# Side-chain swaps in a minibinder for a PRC-barrel domain protein

The target is a PRC-barrel domain protein from Methanofollis.

Target sequence: MSFASQVTVVYPRMEMLDRILGSSVKSVAEEHLGVIDSLMIDTSSGLVTFGVISSGGILGLGEKYFPVPWQALSREPGQDEYTLKVREETFKNAPSFDRGNPPRSDDLTWFERVYHFYGVEPVWEGGAR

Starting binder: GLREYADALETADTEEKYRILKEFFYEASRRFLVRSEDEDVDDLLPEETQKRIYDAAKAFNADHPDKTVIGDLLELLDAIEARREAARAAAQ

Modelled complex:
């Protein structure tokens, strides 16, 4: 293994937001899932908790928004696309919301269920709870 | 493997059972999410191991319903079992 591989970052540690938004997201089987529309940030800690993937829709109609734990997204150095370790058919049934009807920002139970859906422990709880 | 979690549960106290069941849930969930429908779920979670985890999770959930991740574990195990049953029905 080369020295560069030992220091490999799954995706850049530092990245400008405008390079993250609009990036494509693909499944483990290379199927297009959607694009990163926005990020959710825990304002008490500054941690990015979710990437919000927009999928489907025509001219803003029928679009679904899928929050995914930021920790569930990965990108290899030199790639422009993110990978979500999920099958497309499973992703289509994941927790989502319609444009104009997002979950309440204080509904931590709903956000916890999203993290659990992807098999990731919620970062805002520290795992002890 | 996942069998090790079942073995560890047999001697664990309540707090350790919670930790083991929670870690099992996250690992099994991640493995399940990437599997195709035509893959044999017995390769992921043998039926014997699933029963051992299920029995422990069900008992724990009855006593600690506030630990919602354990309820989610039971739902995951139900999904795996349903897939096993569907595969057996298709083979008949």
């Amino acid at each position: 293994m080369s020295f560069a591989s030992q220091v490999t970052v799954v995706y850049p540690r530092m990245e400008m937001l405008d390079r993250i938004l609009g990036s494509s997201v693909k499944s483990v089987a290379e199927e297009h899932l959607g694009v990163i529309d926005s990020l959710m940030i825990d304002t008490s800690s500054g941690l990015v908790t979710f990437g919000v993937i927009s999928s489907g829709g025509i001219l803003g109609l029928g679009e679904k928004y899928f929050p995914v734990p930021w920790q569930a997204l990965s990108r290899e150095p030199g790639q422009d696309e993110y990978t979500l370790k999920v099958r497309e058919e499973t992703f289509k049934n994941a927790p989502s919301f319609d444009r104009g009807n997002p979950p309440r920002s204080d509904d931590l139970t709903w956000f916890e269920r999203v993290y659990h859906f992807y098999g990731v422990e919620p970062v805002w709880e520290g795992g002890a709870r | 493997g996942l069998r090790e979690y079942a073995d560890a549960l047999e001697t664990a106290d309540t707090e350790e059972k919670y930790r083991i069941l929670k870690e099992f849930f996250y690992e099994a969930s991640r493995r399940f999410l990437v599997r195709s429908e035509d893959e044999d779920v017995d390769d992921l979670l043998p039926e014997e191991t699933q029963k051992r985890i299920y029995d422990a999770a069900k008992a724990f959930n009855a006593d600690h319903p506030d630990k919602t991740v354990i309820g989610d574990l039971l739902e995951l195990l139900d999904a795996i079992e349903a897939r096993r049953e569907a595969a057996r029905a298709a083979a008949q």

All structures and binding effects described here were predicted by computation, not measured.

## Helix 2 and the loop that follows it

The first variant combined p.Lys22Arg and p.Phe25Leu in helix 2 of the binder. Predicted affinity fell relative to the template, meaning the best design so far, here the starting binder. Lys22 had formed a salt bridge with target Glu121, and Phe25 had rested against target His116. The variant had no reliable placement on the target, and neither swap could be blamed individually.

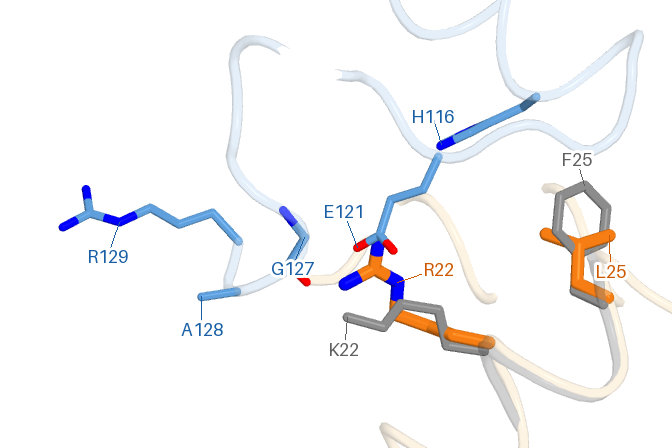
Swaps p.Lys22Arg and p.Phe25Leu overlaid on the template pose near target His116 and Glu121, with old side chains gray, new ones orange and target residues blue. The close-ups each come from a single predicted structure, whose polar contacts are dashed; the text counts only contacts that most of the models share.

With p.Phe25His alone, the modelled interface deteriorated. Histidine kept a ring at the position facing target His116, though a smaller and more polar one. Its contacts could not be read, because the binding position was uncertain.

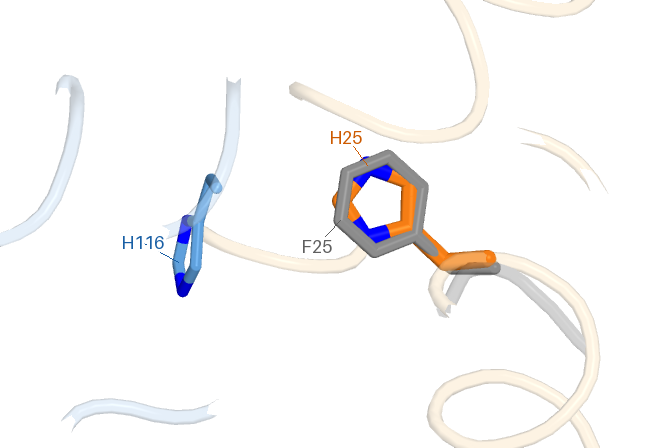
Swap p.Phe25His overlaid on the template pose beside target His116.

In the loop after helix 2, p.Arg35Met left predicted affinity about the same and was not kept. Both side chains only grazed target Arg87, suggesting that the positive charge here mattered little.

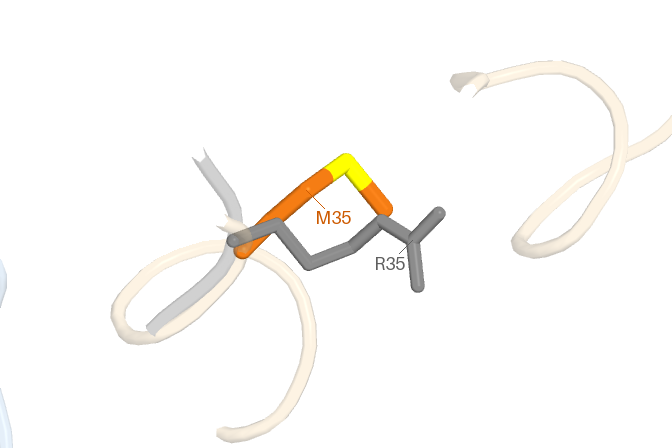
Swap p.Arg35Met, with no target residue close enough to draw.

Pairing p.Tyr26Ser with p.Ser29Ala made predicted affinity fall. Tyr26 had hydrogen-bonded to target His116 and lain across His116, Gly119, Val120 and Glu121, whereas Ser29 had only brushed the target. No dependable complex emerged. Losing the broad tyrosine ring was the likelier cause, although the pair did not isolate it.

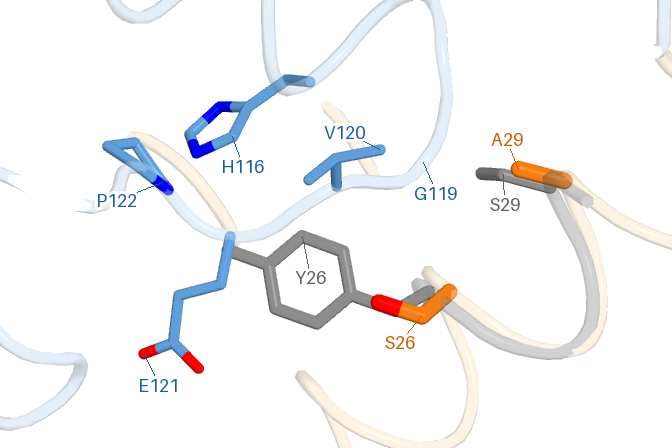
Swaps p.Tyr26Ser and p.Ser29Ala overlaid on the template pose near target His116 and Gly119 to Pro122.

The modelled interface deteriorated with p.Phe25Gln. A flexible amide replaced the flat ring against target His116, and the binder's placement became doubtful. Glutamine can form hydrogen bonds, but apparently that did not make up for the lost packing.

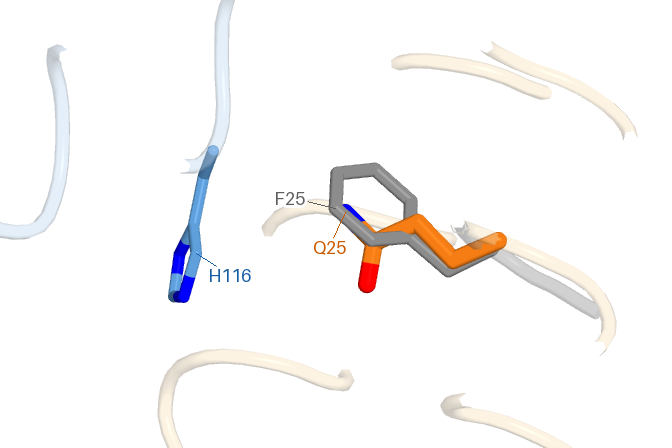
Swap p.Phe25Gln overlaid on the template pose beside target His116.

Predicted affinity fell with p.Arg35Pro, and the binding geometry was unresolved. Since methionine had been tolerated, losing the faint contact with target Arg87 was an unlikely explanation. Proline restricts the backbone and lacks an amide hydrogen, so it may have distorted the loop.

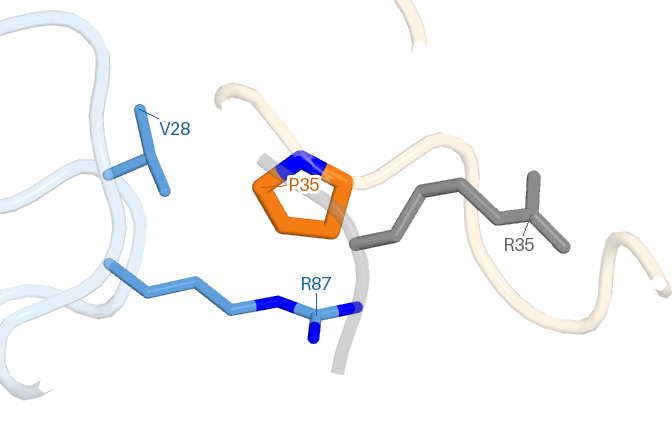
Swap p.Arg35Pro with target Val28 and Arg87.

The swap p.Phe25Arg also made the modelled interface deteriorate, leaving no trustworthy complex. A long, positively charged side chain was probably a poor substitute for a compact ring next to target His116.

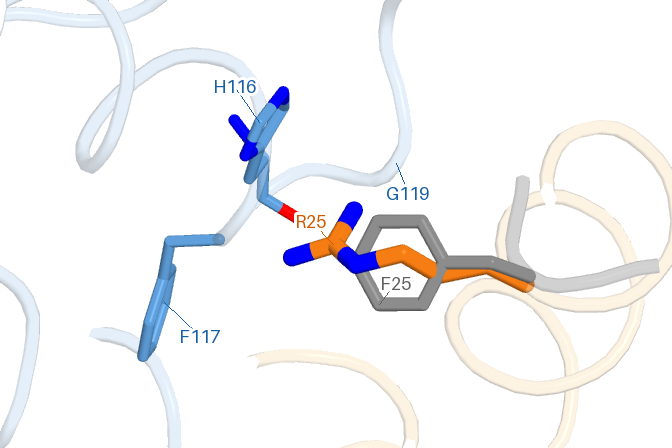
Swap p.Phe25Arg overlaid on the template pose near target His116, Phe117 and Gly119.

When p.Phe25Leu was combined with the loop swap p.Glu37Arg, predicted affinity fell. Glu37 had sat near the like-charged target Glu89, so arginine might have offered attraction, but the pose was too uncertain to tell. Both variants containing Leu25 had now fared poorly, which cast suspicion on leucine without isolating it.

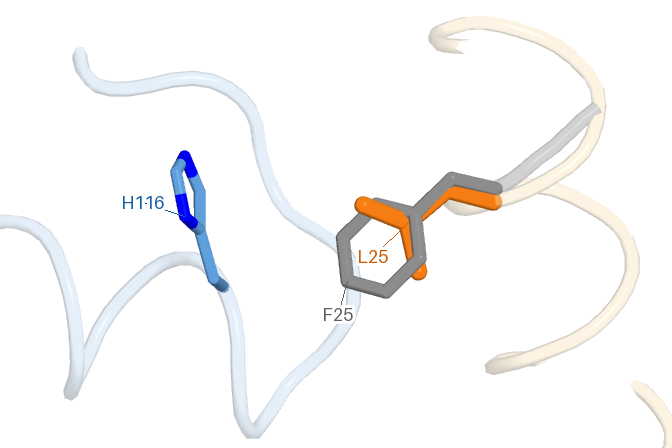
Swap p.Phe25Leu overlaid on the template pose beside target His116.

The modelled interface deteriorated under p.Tyr26Gln, and the binder found no convincing placement. This single swap isolated Tyr26. Glutamine retained hydrogen-bonding groups, suggesting that the aromatic surface covering target His116 and Gly119 to Glu121 was the harder feature to replace.

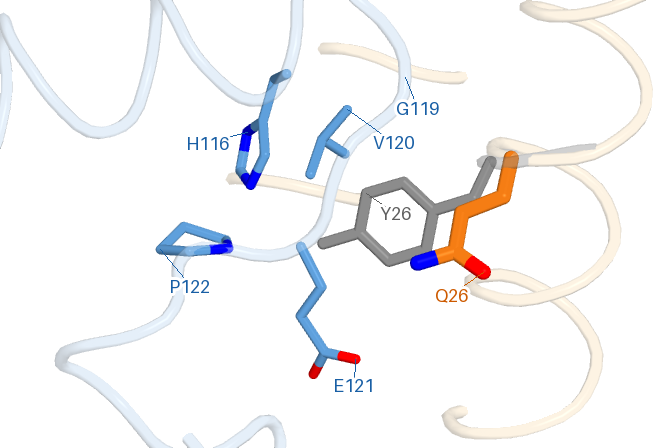
Swap p.Tyr26Gln overlaid on the template pose near target His116 and Gly119 to Pro122.

Together, p.Arg30Lys and p.Val34His lowered predicted affinity. Arg30 had contacted target Gly119 and hydrogen-bonded to its backbone, while Val34 had nestled against target Val28 and Lys85. Lysine is shorter than arginine, and histidine bulkier and more polar than valine. Either mismatch could explain why the variant lacked a reliable pose.

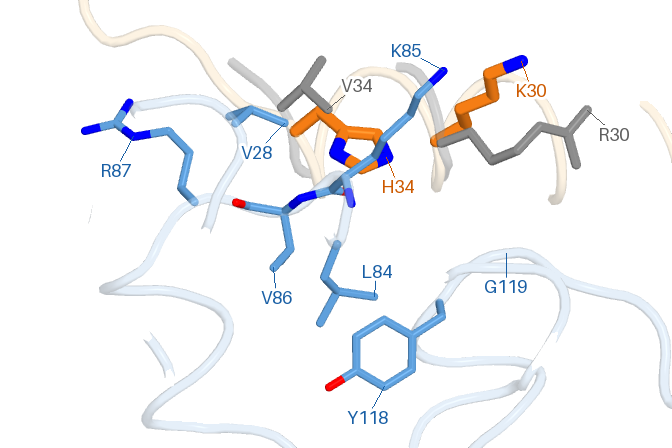
Swaps p.Arg30Lys and p.Val34His overlaid on the template pose near target Val28, Lys85 and Gly119.

## Helices 2 and 4 around target His116

The next variant joined p.Leu44Phe, in a loop, to p.Asp72Ser, in helix 4. The modelled interface improved, and this became the template. Asp72 had formed a salt bridge with target Arg113 and a hydrogen bond with target His116. Ser72 gave up the salt bridge, kept the hydrogen bond and packed against His116, perhaps fitting more closely because it is smaller. Position 44 had no consistent target contact before or after, but an indirect effect through the binder's fold could not be excluded.

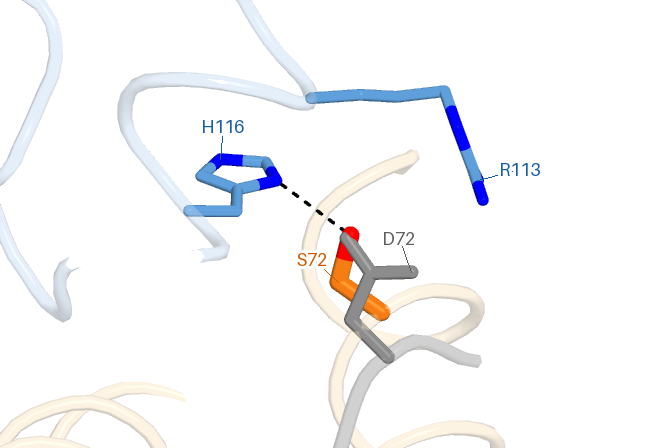
Swap p.Asp72Ser with target Arg113 and His116.

On this template, p.Phe25His was tried again. Predicted affinity rose, and the swap was carried forward. His25 preserved the packing against target His116 and added a hydrogen bond to its backbone, which phenylalanine's side chain cannot make. Binder Arg83 also gained a hydrogen bond to target Thr90. The same swap had been unfavorable in the starting binder, so its benefit evidently depended on Phe44, Ser72 or both.

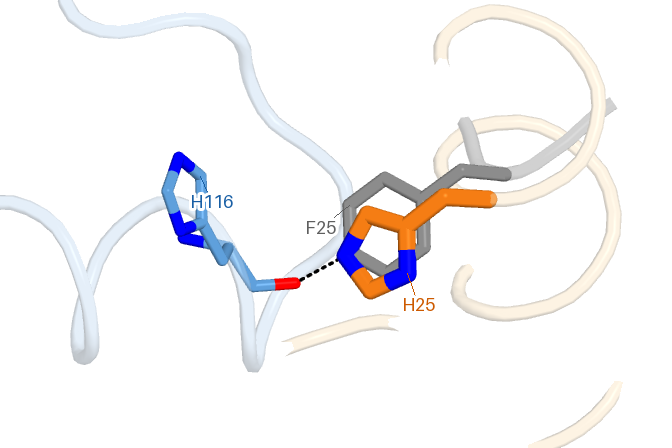
Swap p.Phe25His with target His116.

Made by itself, p.Ser29Ala improved the modelled interface and entered the template. Serine and alanine both lay in marginal contact with target His116, Phe117 and Gly119, so the contacts did not explain the gain. Alanine's stronger preference for helices may have steadied helix 2.

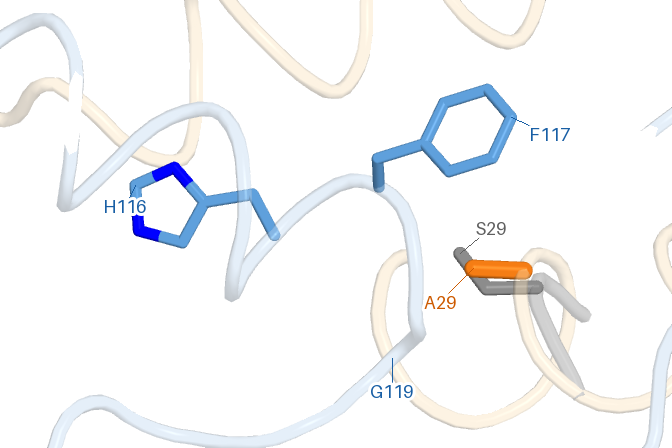
Swap p.Ser29Ala with target His116, Phe117 and Gly119.

The charge reversal p.Glu75Arg in helix 4 left predicted affinity essentially unchanged, and the template stood. Glu75 had formed a salt bridge with target Arg113, whereas Arg75 packed against that residue despite their like charges. The packing may have offset the loss, or the salt bridge may have contributed little.

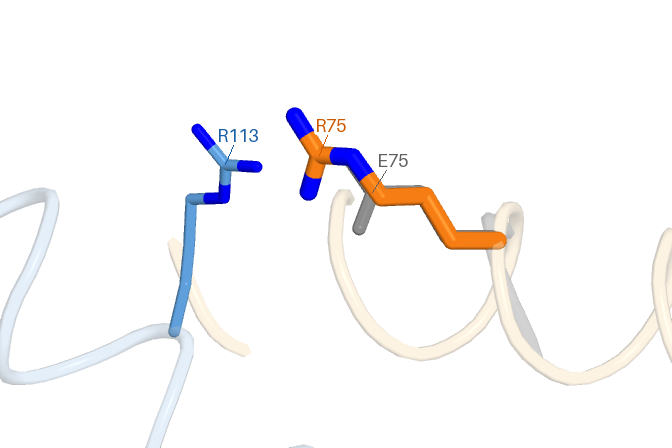
Swap p.Glu75Arg with target Arg113.

## Nonpolar contacts and the neighboring loop

With p.Leu33Glu in helix 2, predicted affinity fell sharply. Leu33 had packed against target Val86, Phe117 and Tyr118, and its backbone had hydrogen-bonded to that of target Arg87. The variant could not be placed with confidence. Burying a carboxylate among nonpolar side chains is costly because it must shed water, a plausible reason for so large a loss.

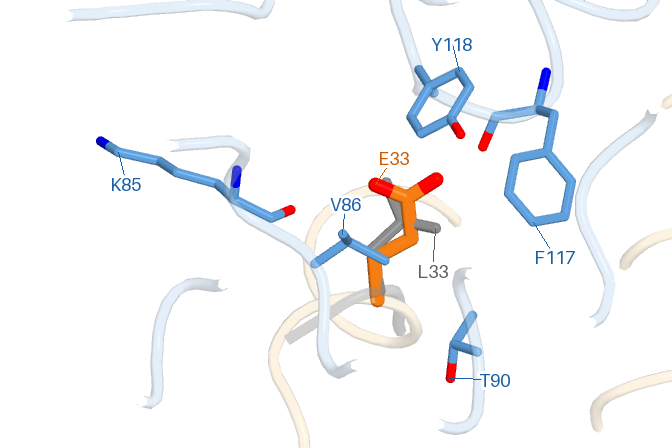
Swap p.Leu33Glu overlaid on the template pose near target Val86, Phe117 and Tyr118.

In helix 4, p.Val69Asn caused the modelled interface to deteriorate markedly. Asn69 still lay against target His116, as valine had. However, binder Tyr26 lost its packing on His116 and gained a hydrogen bond to target Glu121. The polar amide may have unsettled the cluster around His116, at a cost the new bond did not repay.

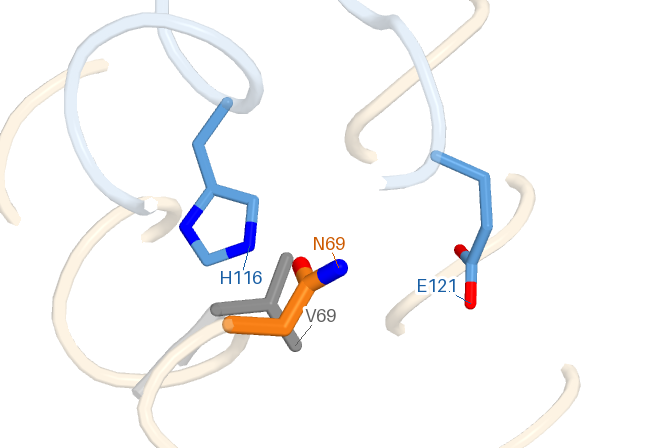
Swap p.Val69Asn with target His116 and Glu121.

The loop swap p.Ser36Arg produced no clear change in predicted affinity and was not retained. Ser36 had only skimmed target Arg87 and Glu89. Arg36 packed against Arg87 but brought like charges together, and binder Arg83 lost its hydrogen bond to target Thr90. These effects may have roughly cancelled.

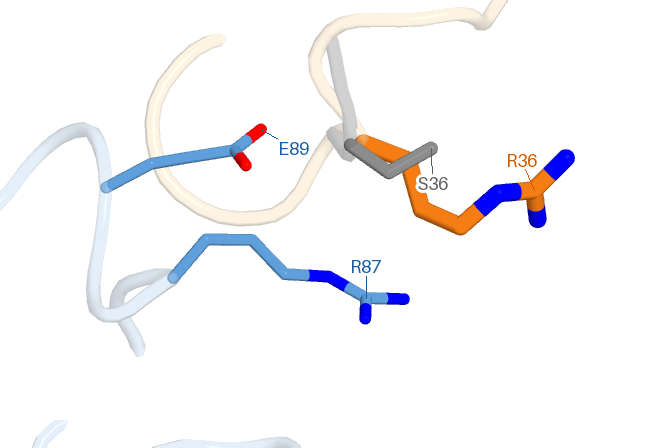
Swap p.Ser36Arg with target Arg87 and Glu89.

## What the target wants from a binder

The best design carried p.Phe25His, p.Ser29Ala, p.Leu44Phe and p.Asp72Ser. Its modelled interface was greatly improved over the starting binder's and was predicted with confidence.

Final binder: GLREYADALETADTEEKYRILKEFHYEAARRFLVRSEDEDVDDFLPEETQKRIYDAAKAFNADHPDKTVIGSLLELLDAIEARREAARAAAQ

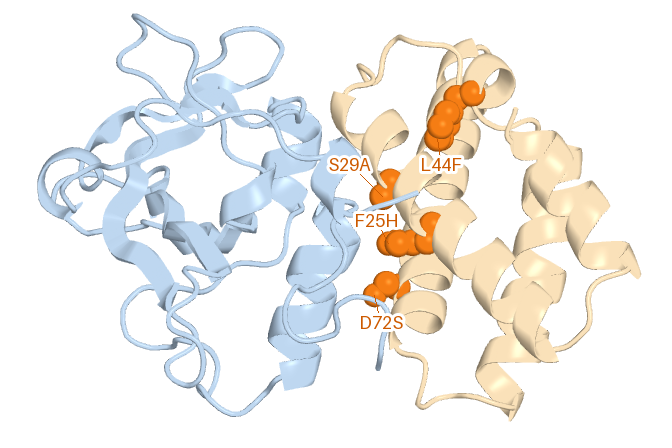
The final complex, with the target pale blue, the binder pale orange and side chains that differ from the start as orange spheres.

The predictions favored a close-fitting cluster around target His116: a broad aromatic ring at binder position 26, nonpolar valine at 69 and a ring at 25. Histidine was preferred at 25 only once Phe44 and Ser72 were present, and those two were tested only as a pair. Alanine was preferred to serine at 29. The predictions also favored nonpolar leucine at 33, against target Val86, Phe117 and Tyr118.

Further modelled contacts, not tested singly, linked binder Lys22 to target Glu121, Arg30 to the target Gly119 backbone, Val34 to target Val28 and Lys85, and Arg83 to target Thr90. Charge changes at binder positions 35, 36 and 75 made little predicted difference.

Above all, the predictions argued against a negative charge at binder position 33 or a polar amide at 69. They also disfavored removing the ring at 25 or 26 and placing proline at 35.